Client: The target is an HTH arsR-type domain-containing protein from Spirochaetota.

Target sequence: MDTIDMTADAGLKSRIREIKNRFTQVRCNEVQQLLNTMANPVRFHILCALRVQPFTVTELVEISEANISNVSQQLKMMWMAGYLAKEKKGKQAYYRLASDRIDRIVGFLEDLFPENRQEECGCED

Starting binder: SPHSPESLERLAELWQEVQKKDRADDRAAARLDRVMKRKGASRAEKDEAAEALDDAADDFGDGGWKPFKRELNR

The two are predicted to dock like this:
Amino acid sequence: MDTIDMTADAGLKSRIREIKNRFTQVRCNEVQQLLNTMANPVRFHILCALRVQPFTVTELVEISEANISNVSQQLKMMWMAGYLAKEKKGKQAYYRLASDRIDRIVGFLEDLFPENRQEECGCED
Amino acid sequence: SPHSPESLERLAELWQEVQKKDRADDRAAARLDRVMKRKGASRAEKDEAAEALDDAADDFGDGGWKPFKRELNR
């Protein structure tokens, strides 16, 4: 019986357990959902815009240069996922970010790609 | 936890309402798209179509999605 084989097997099992603990099914699903939300050009553009301030549907259409049906579908998807909130001011409804995680990751990505930034938060000027 | 037969029937009814309101929202979005593309459409016409879409989206959320999720999470 090879002692090296038994030692390597025990070390590998320990490392596998560590990896499984770091990437639980619940954590992986939440991370995957977040990444999937951003993995669409229209959704990402909307998220970047909403980091600046709340906007109406028509303003988000103008900013994203996508058609209204597409923007409406993306807003609905992100609202269902809990990433957006809707506020009514007078007769107009405004969308805003409702997720600290989305705000932070989009900001991080904008910092990583500065030539691709859309706009910085005005409150930090 | 598994849902009772009564809860499953209610979930099915609520899901049908979600789908109905989702289609109404899609129609409101299509209407706004046509108004925005029409040469000569007034600001008032655009605002009315946008308000109709906002109302459809509110009805989808408040009248469809939230009641469905509430029953699903019981």

Consultant: Every structure and binding outcome here comes from prediction rather than measurement.

Client: I'm curious whether G61->A leaves the target bound more firmly than the starting design does.

Consultant: No, less firmly, by prediction. G61, in the binder's second helix, only grazes the target's W79, and with alanine no reliable bound arrangement emerges. The site may need glycine's small size or backbone freedom. The starting design remains the running best.

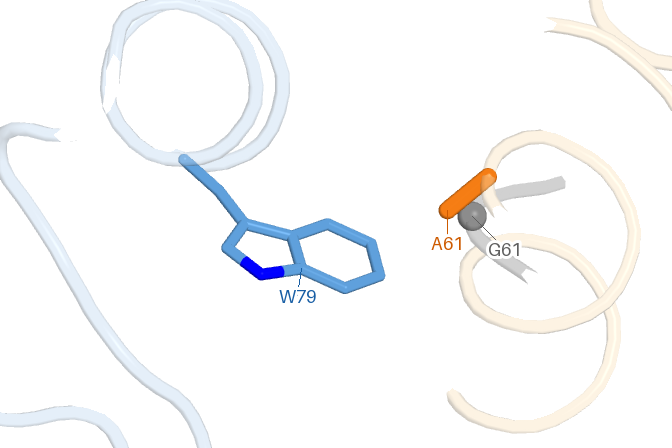
G61->A near the target's W79, with the old side chain gray, the new one orange and target residues blue. The close-ups each come from a single predicted structure, whose polar contacts are dashed; the description keeps to bonds found in a majority of the models.

Client: Will the target be bound less tightly after A50->E?

Consultant: No, more tightly, the prediction says. Alanine in the second helix hardly reaches the target's T58, whereas glutamate rests against it and forms a hydrogen bond. That pairing plausibly outweighs the loss of a hydrogen bond between the binder's D25 and the target's S72. This variant becomes the running best.

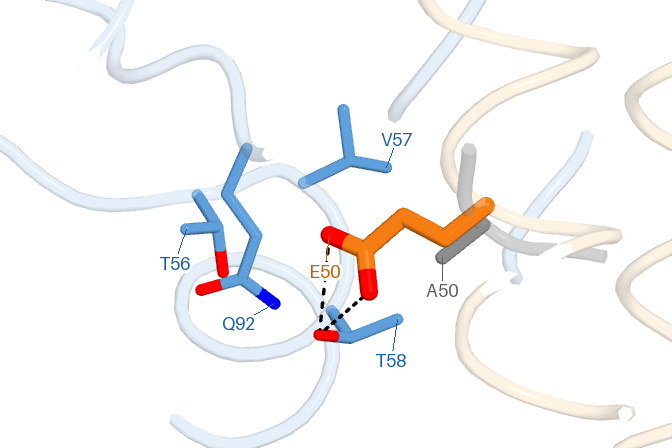
A50->E with the target's T56, V57, T58 and Q92.

Client: Does D33->T make the binder–target association less stable?

Consultant: No, predicted stability is about the same. Aspartate in the first helix lies against the target's I68, while threonine just brushes it, so that contact seems to contribute little. D33 stays.

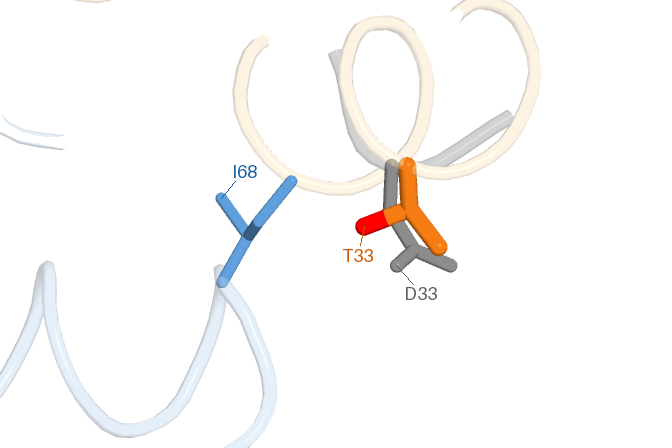
D33->T beside the target's I68.

Client: Does D22->V hold the target more firmly than the running best does?

Consultant: No, the expected hold is far weaker. D22, in the first helix, forms a salt bridge with the target's K76. Valine has no charge to offer and scarcely meets the lysine. The binder's D25 regains its hydrogen bond to the target's S72, but that appears to be poor compensation, and D22 is kept.

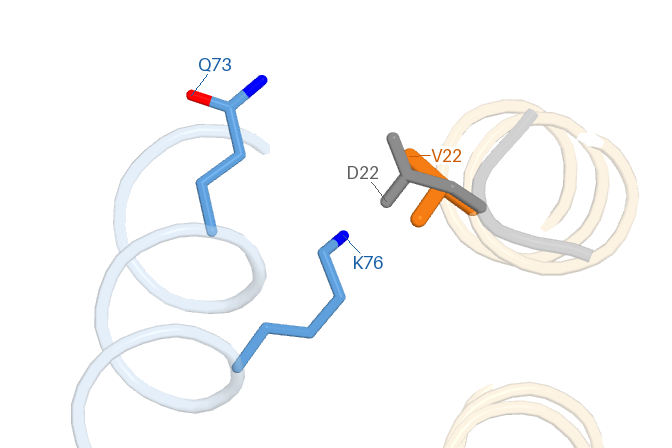
D22->V with the target's Q73 and K76.

Client: Will binding be less tight after K66->A?

Consultant: Yes, less tight as modelled. K66, in the second helix, lies against the target's W79, and alanine makes no lasting contact. Lysine's long hydrocarbon stretch can cover an aromatic ring, which is probably what a methyl group fails to replace. We keep K66.

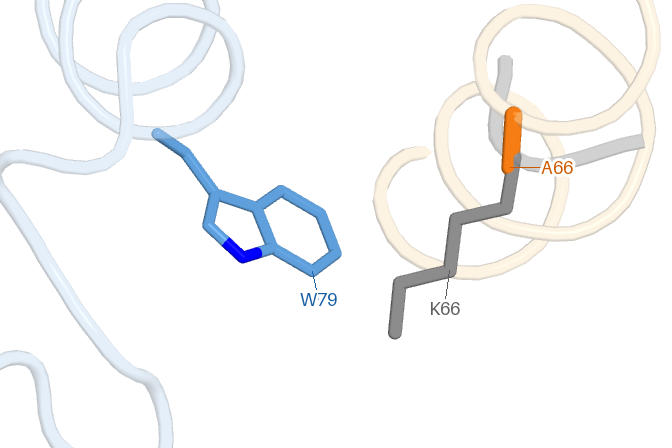
K66->A beside the target's W79.

Client: Does A29->K destabilize the association?

Consultant: Yes, it is predicted to be much less stable. A29, in the first helix, lightly touches the target's I68, S69 and S72, and lysine leaves the complex without a dependable pose. I suspect a long, charged side chain cannot fit so near that target helix. The mutation is dropped.

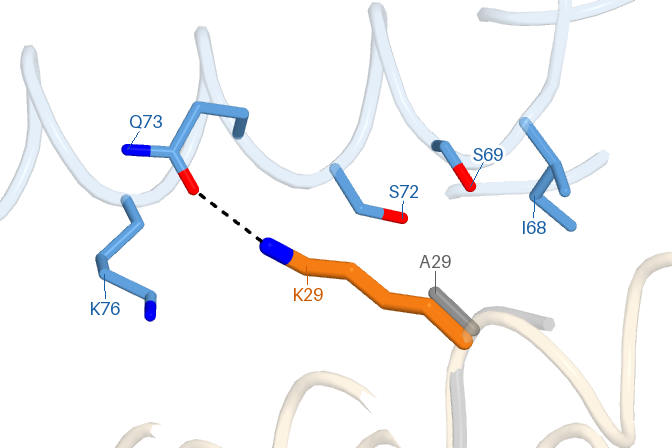
A29->K with the target's I68, S69, S72, Q73 and K76.

Client: I'd appreciate your insight on whether D54->W gives a firmer grip than the running best.

Consultant: No, the computed grip is less firm. D54, in the second helix, sits against the target's A93 and makes backbone-involving hydrogen bonds with A93 and K86. Tryptophan spreads over the target's K86, E87, K88 and A93 without those bonds. A compact polar residue may suit this spot on the strands better than a bulky ring. The running best stands.

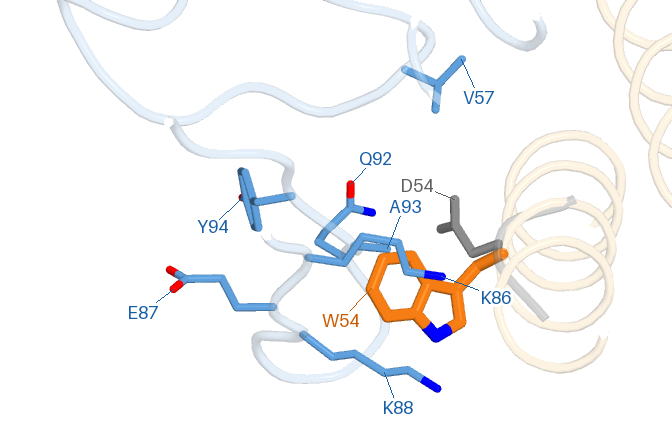
D54->W with the target's V57, K86, E87, K88, Q92, A93 and Y94.

Client: Will the target be held less tightly after D26->P + E51->D?

Consultant: Yes, far less tightly, according to the prediction. The binder's D26 forms a salt bridge with the target's K76, and its E51 leans on the target's K91. The variant has no convincing pose. Proline removes a charge and may distort the first helix, while aspartate shortens the reach from the second, but I cannot separate their effects. Neither is retained.

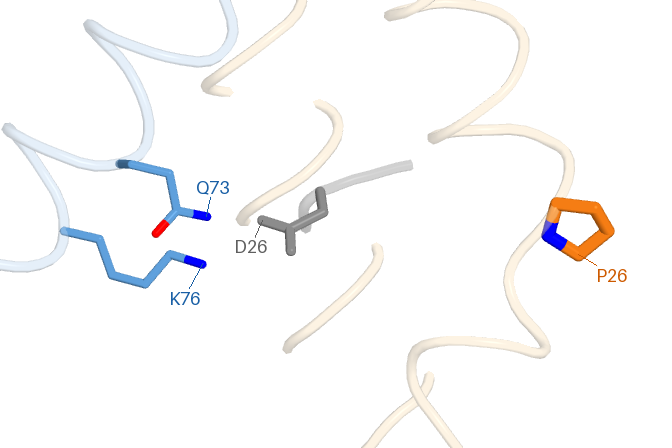
D26->P near the target's Q73 and K76, with the variant overlaid on the earlier design's pose.

Client: Does D58->L make the association less stable?

Consultant: No, modelled stability is roughly unchanged. This second-helix position trades its salt bridge with the target's K86 for nonpolar contact with the same lysine, and the binder's E50 gains contact with the target's V57. The exchange looks about even, suggesting that a charge is optional here. The running best is unchanged.

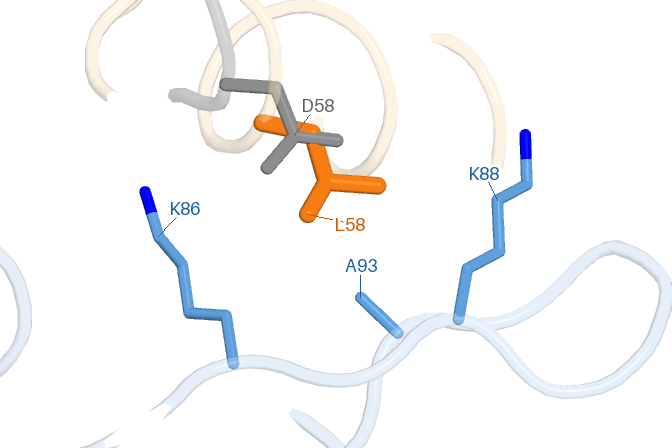
D58->L with the target's K86, K88 and A93.

Client: I wonder whether A30->P + D54->N binds more firmly than the running best.

Consultant: Yes, more firmly, by prediction. In the first helix, P30 grazes the target's S69 just as alanine does. In the second, N54 stays against the target's A93 but loses aspartate's hydrogen bonds, so those are apparently dispensable. The binder's A29 now settles onto the target's I68 and S69, while its M36 leaves I68. A small shift in seating might help, though the contacts do not show which mutation matters. Both enter the running best.

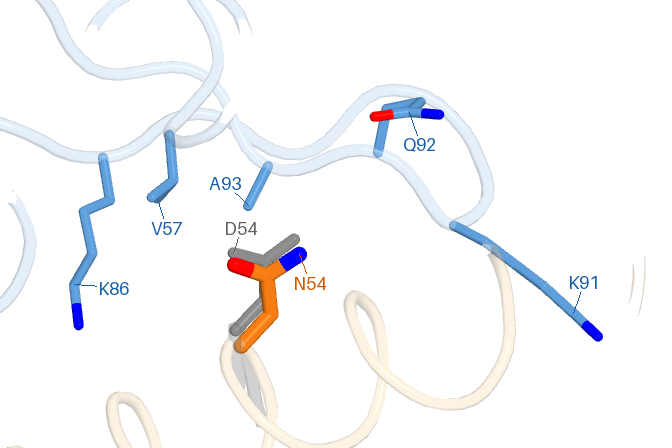
D54->N with the target's V57, K86, K91, Q92 and A93.

Client: Will W65->M loosen the binding?

Consultant: Yes, predicted binding is much looser. W65, in the second helix, covers the target's W79 and M80. Methionine keeps only M80, and the binder's K66 loses its contact with W79 too. The broad ring seems to anchor this hydrophobic patch in a way a slim, flexible chain cannot. W65 stays.

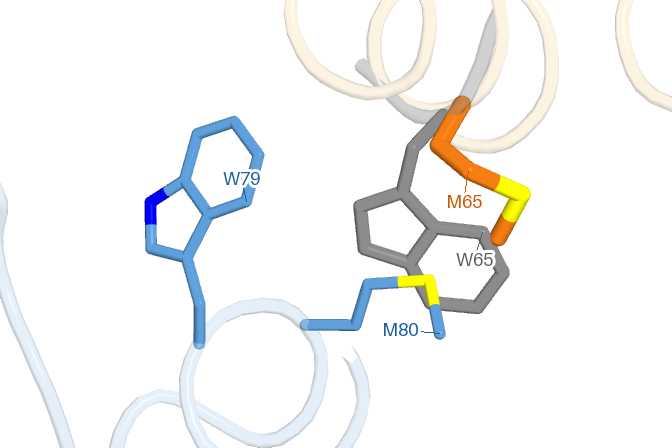
W65->M against the target's W79 and M80.

Client: Is the association less stable with E6->R + G61->R?

Consultant: Yes, it is expected to be less stable. Binder position 6, in the first helix, makes no persistent target contact either way. R61 presses against the target's W79 and M80, and other contacts appear: the binder's L32 and M36 reach the target's T58, and its D47 hydrogen-bonds to the target's Q92.

However, the binder's D26 loses its hydrogen bond to the target's Q73 and its salt bridge to K76, and the binder's A29 leaves the target's I68. A side chain at 61 may disturb the fit, consistent with the alanine variant, but this pair cannot establish that. Both mutations are discarded.

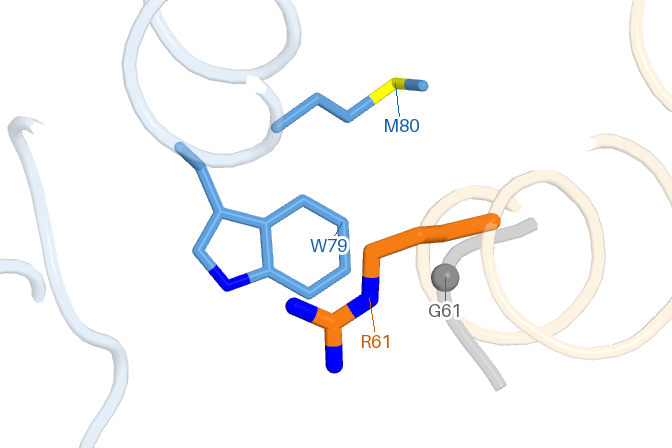
G61->R with the target's W79 and M80.

Client: Does E50->Y + F60->E leave the target more firmly bound than the running best does?

Consultant: No, far less firmly in the prediction, with no trustworthy pose. Both sites are in the second helix. Tyrosine replaces the glutamate that hydrogen-bonds to the target's T58, and a charge replaces the ring lying on the target's K76 and M80. Either could be costly, and neither is carried forward.

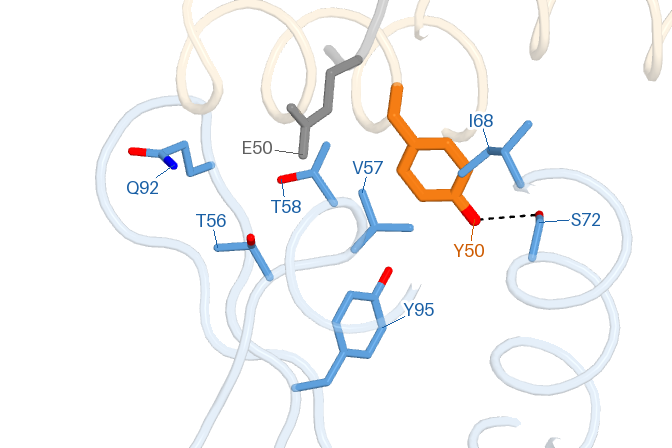
E50->Y with the target's T56, V57, T58, I68, S72, Q92 and Y95.

Client: Will the target be bound less tightly after D26->M + F60->V?

Consultant: Yes, computed binding is much less tight. Methionine gives up D26's links to the target's Q73 and K76, only skimming Q73. V60 still meets the target's K76 and M80, but the binder's W65 and K66 both come off the target's W79. The binder's L53 gains contact with the target's S72, seemingly to little benefit. The lost charge, the smaller hydrophobic group or both could be responsible. We keep D26 and F60.

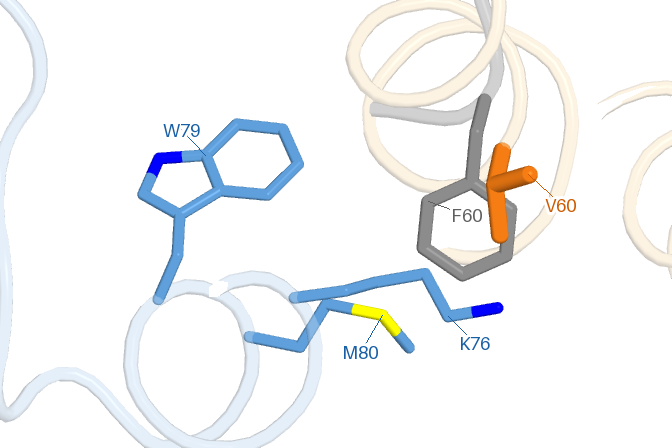
F60->V with the target's K76, W79 and M80.

Client: Does D58->F make the association less stable?

Consultant: No, the modelled association becomes more stable. In the running best, D58 forms salt bridges with the target's K86 and K88. Phenylalanine instead lies across K86, E87, K88 and A93, and the binder's E51 picks up contact with the target's K91. The flat ring probably covers the strand surface and lysine stems well enough to outweigh the lost charge pairs. Leucine, in an earlier background, reaches only K86 and breaks even. F58 joins the running best.

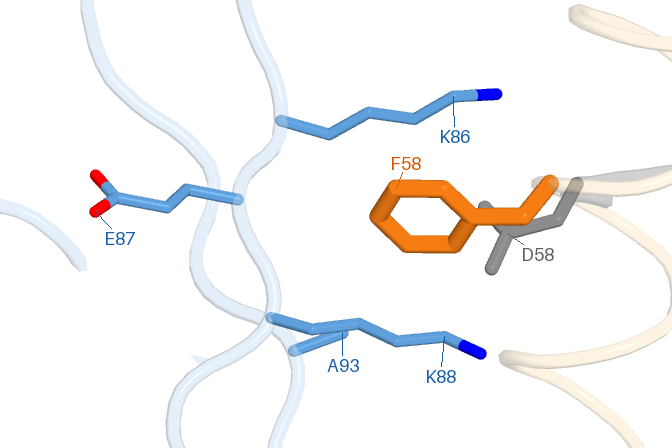
D58->F with the target's K86, E87, K88 and A93.

Client: I'm curious whether D22->I + A29->S gives a firmer hold than the running best.

Consultant: No, the predicted hold is less firm. S29 preserves alanine's contacts with the target's I68 and S69 and adds a hydrogen bond to S69. I22 forfeits the salt bridge with the target's K76. Given the result with valine at 22, that loss is the likelier cause, though serine's own effect is unknown. Neither mutation is adopted.

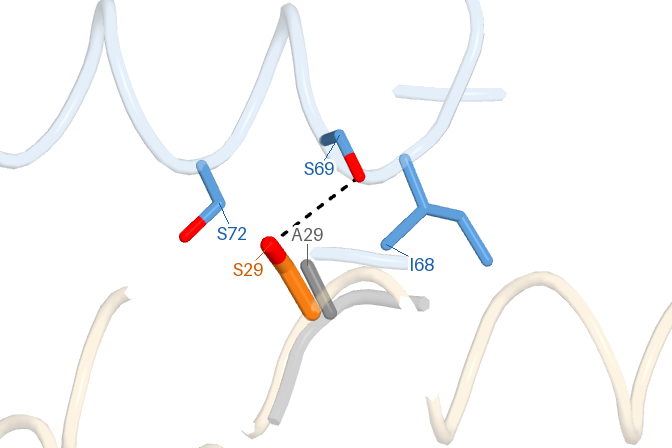
A29->S with the target's I68, S69 and S72.

Client: Which design comes out best overall?

Consultant: The one carrying A30->P + A50->E + D54->N + D58->F. It has a confidently modelled interface and is predicted to bind far better than the starting design.

Final binder: SPHSPESLERLAELWQEVQKKDRADDRAAPRLDRVMKRKGASRAEKDEAEEALNDAAFDFGDGGWKPFKRELNR

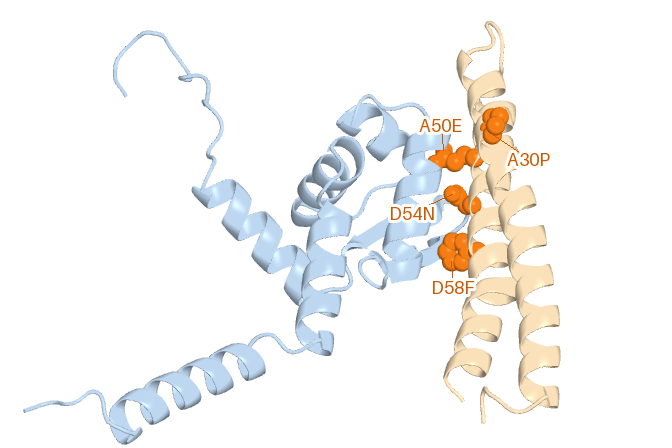
The whole final complex, with the target pale blue, the binder pale orange and side chains that differ from the start as orange spheres.

Client: So what does this target want from a binder?

Consultant: The predictions favor acidic side chains around the target's K76, supplied by the binder's D22, D25 and D26, with the clearest evidence for D22. On the target's W79 and M80, they favor the binder's aromatic W65 and F60, with its long K66 alongside W79, although F60 is never changed alone. They also favor glutamate at binder position 50 to hydrogen-bond with the target's T58, and phenylalanine at 58 to cover the target's strands around K86, K88 and A93.

Close approaches appear to need modest side chains: glycine at binder position 61, a small residue at 29, and a compact polar one at 54, where asparagine is favored together with P30. Position 33 tolerates threonine. The predictions argue against removing the acids facing the target's K76, shrinking the side chains on its W79, or crowding binder positions 29, 54 and 61, even when a larger residue adds contacts.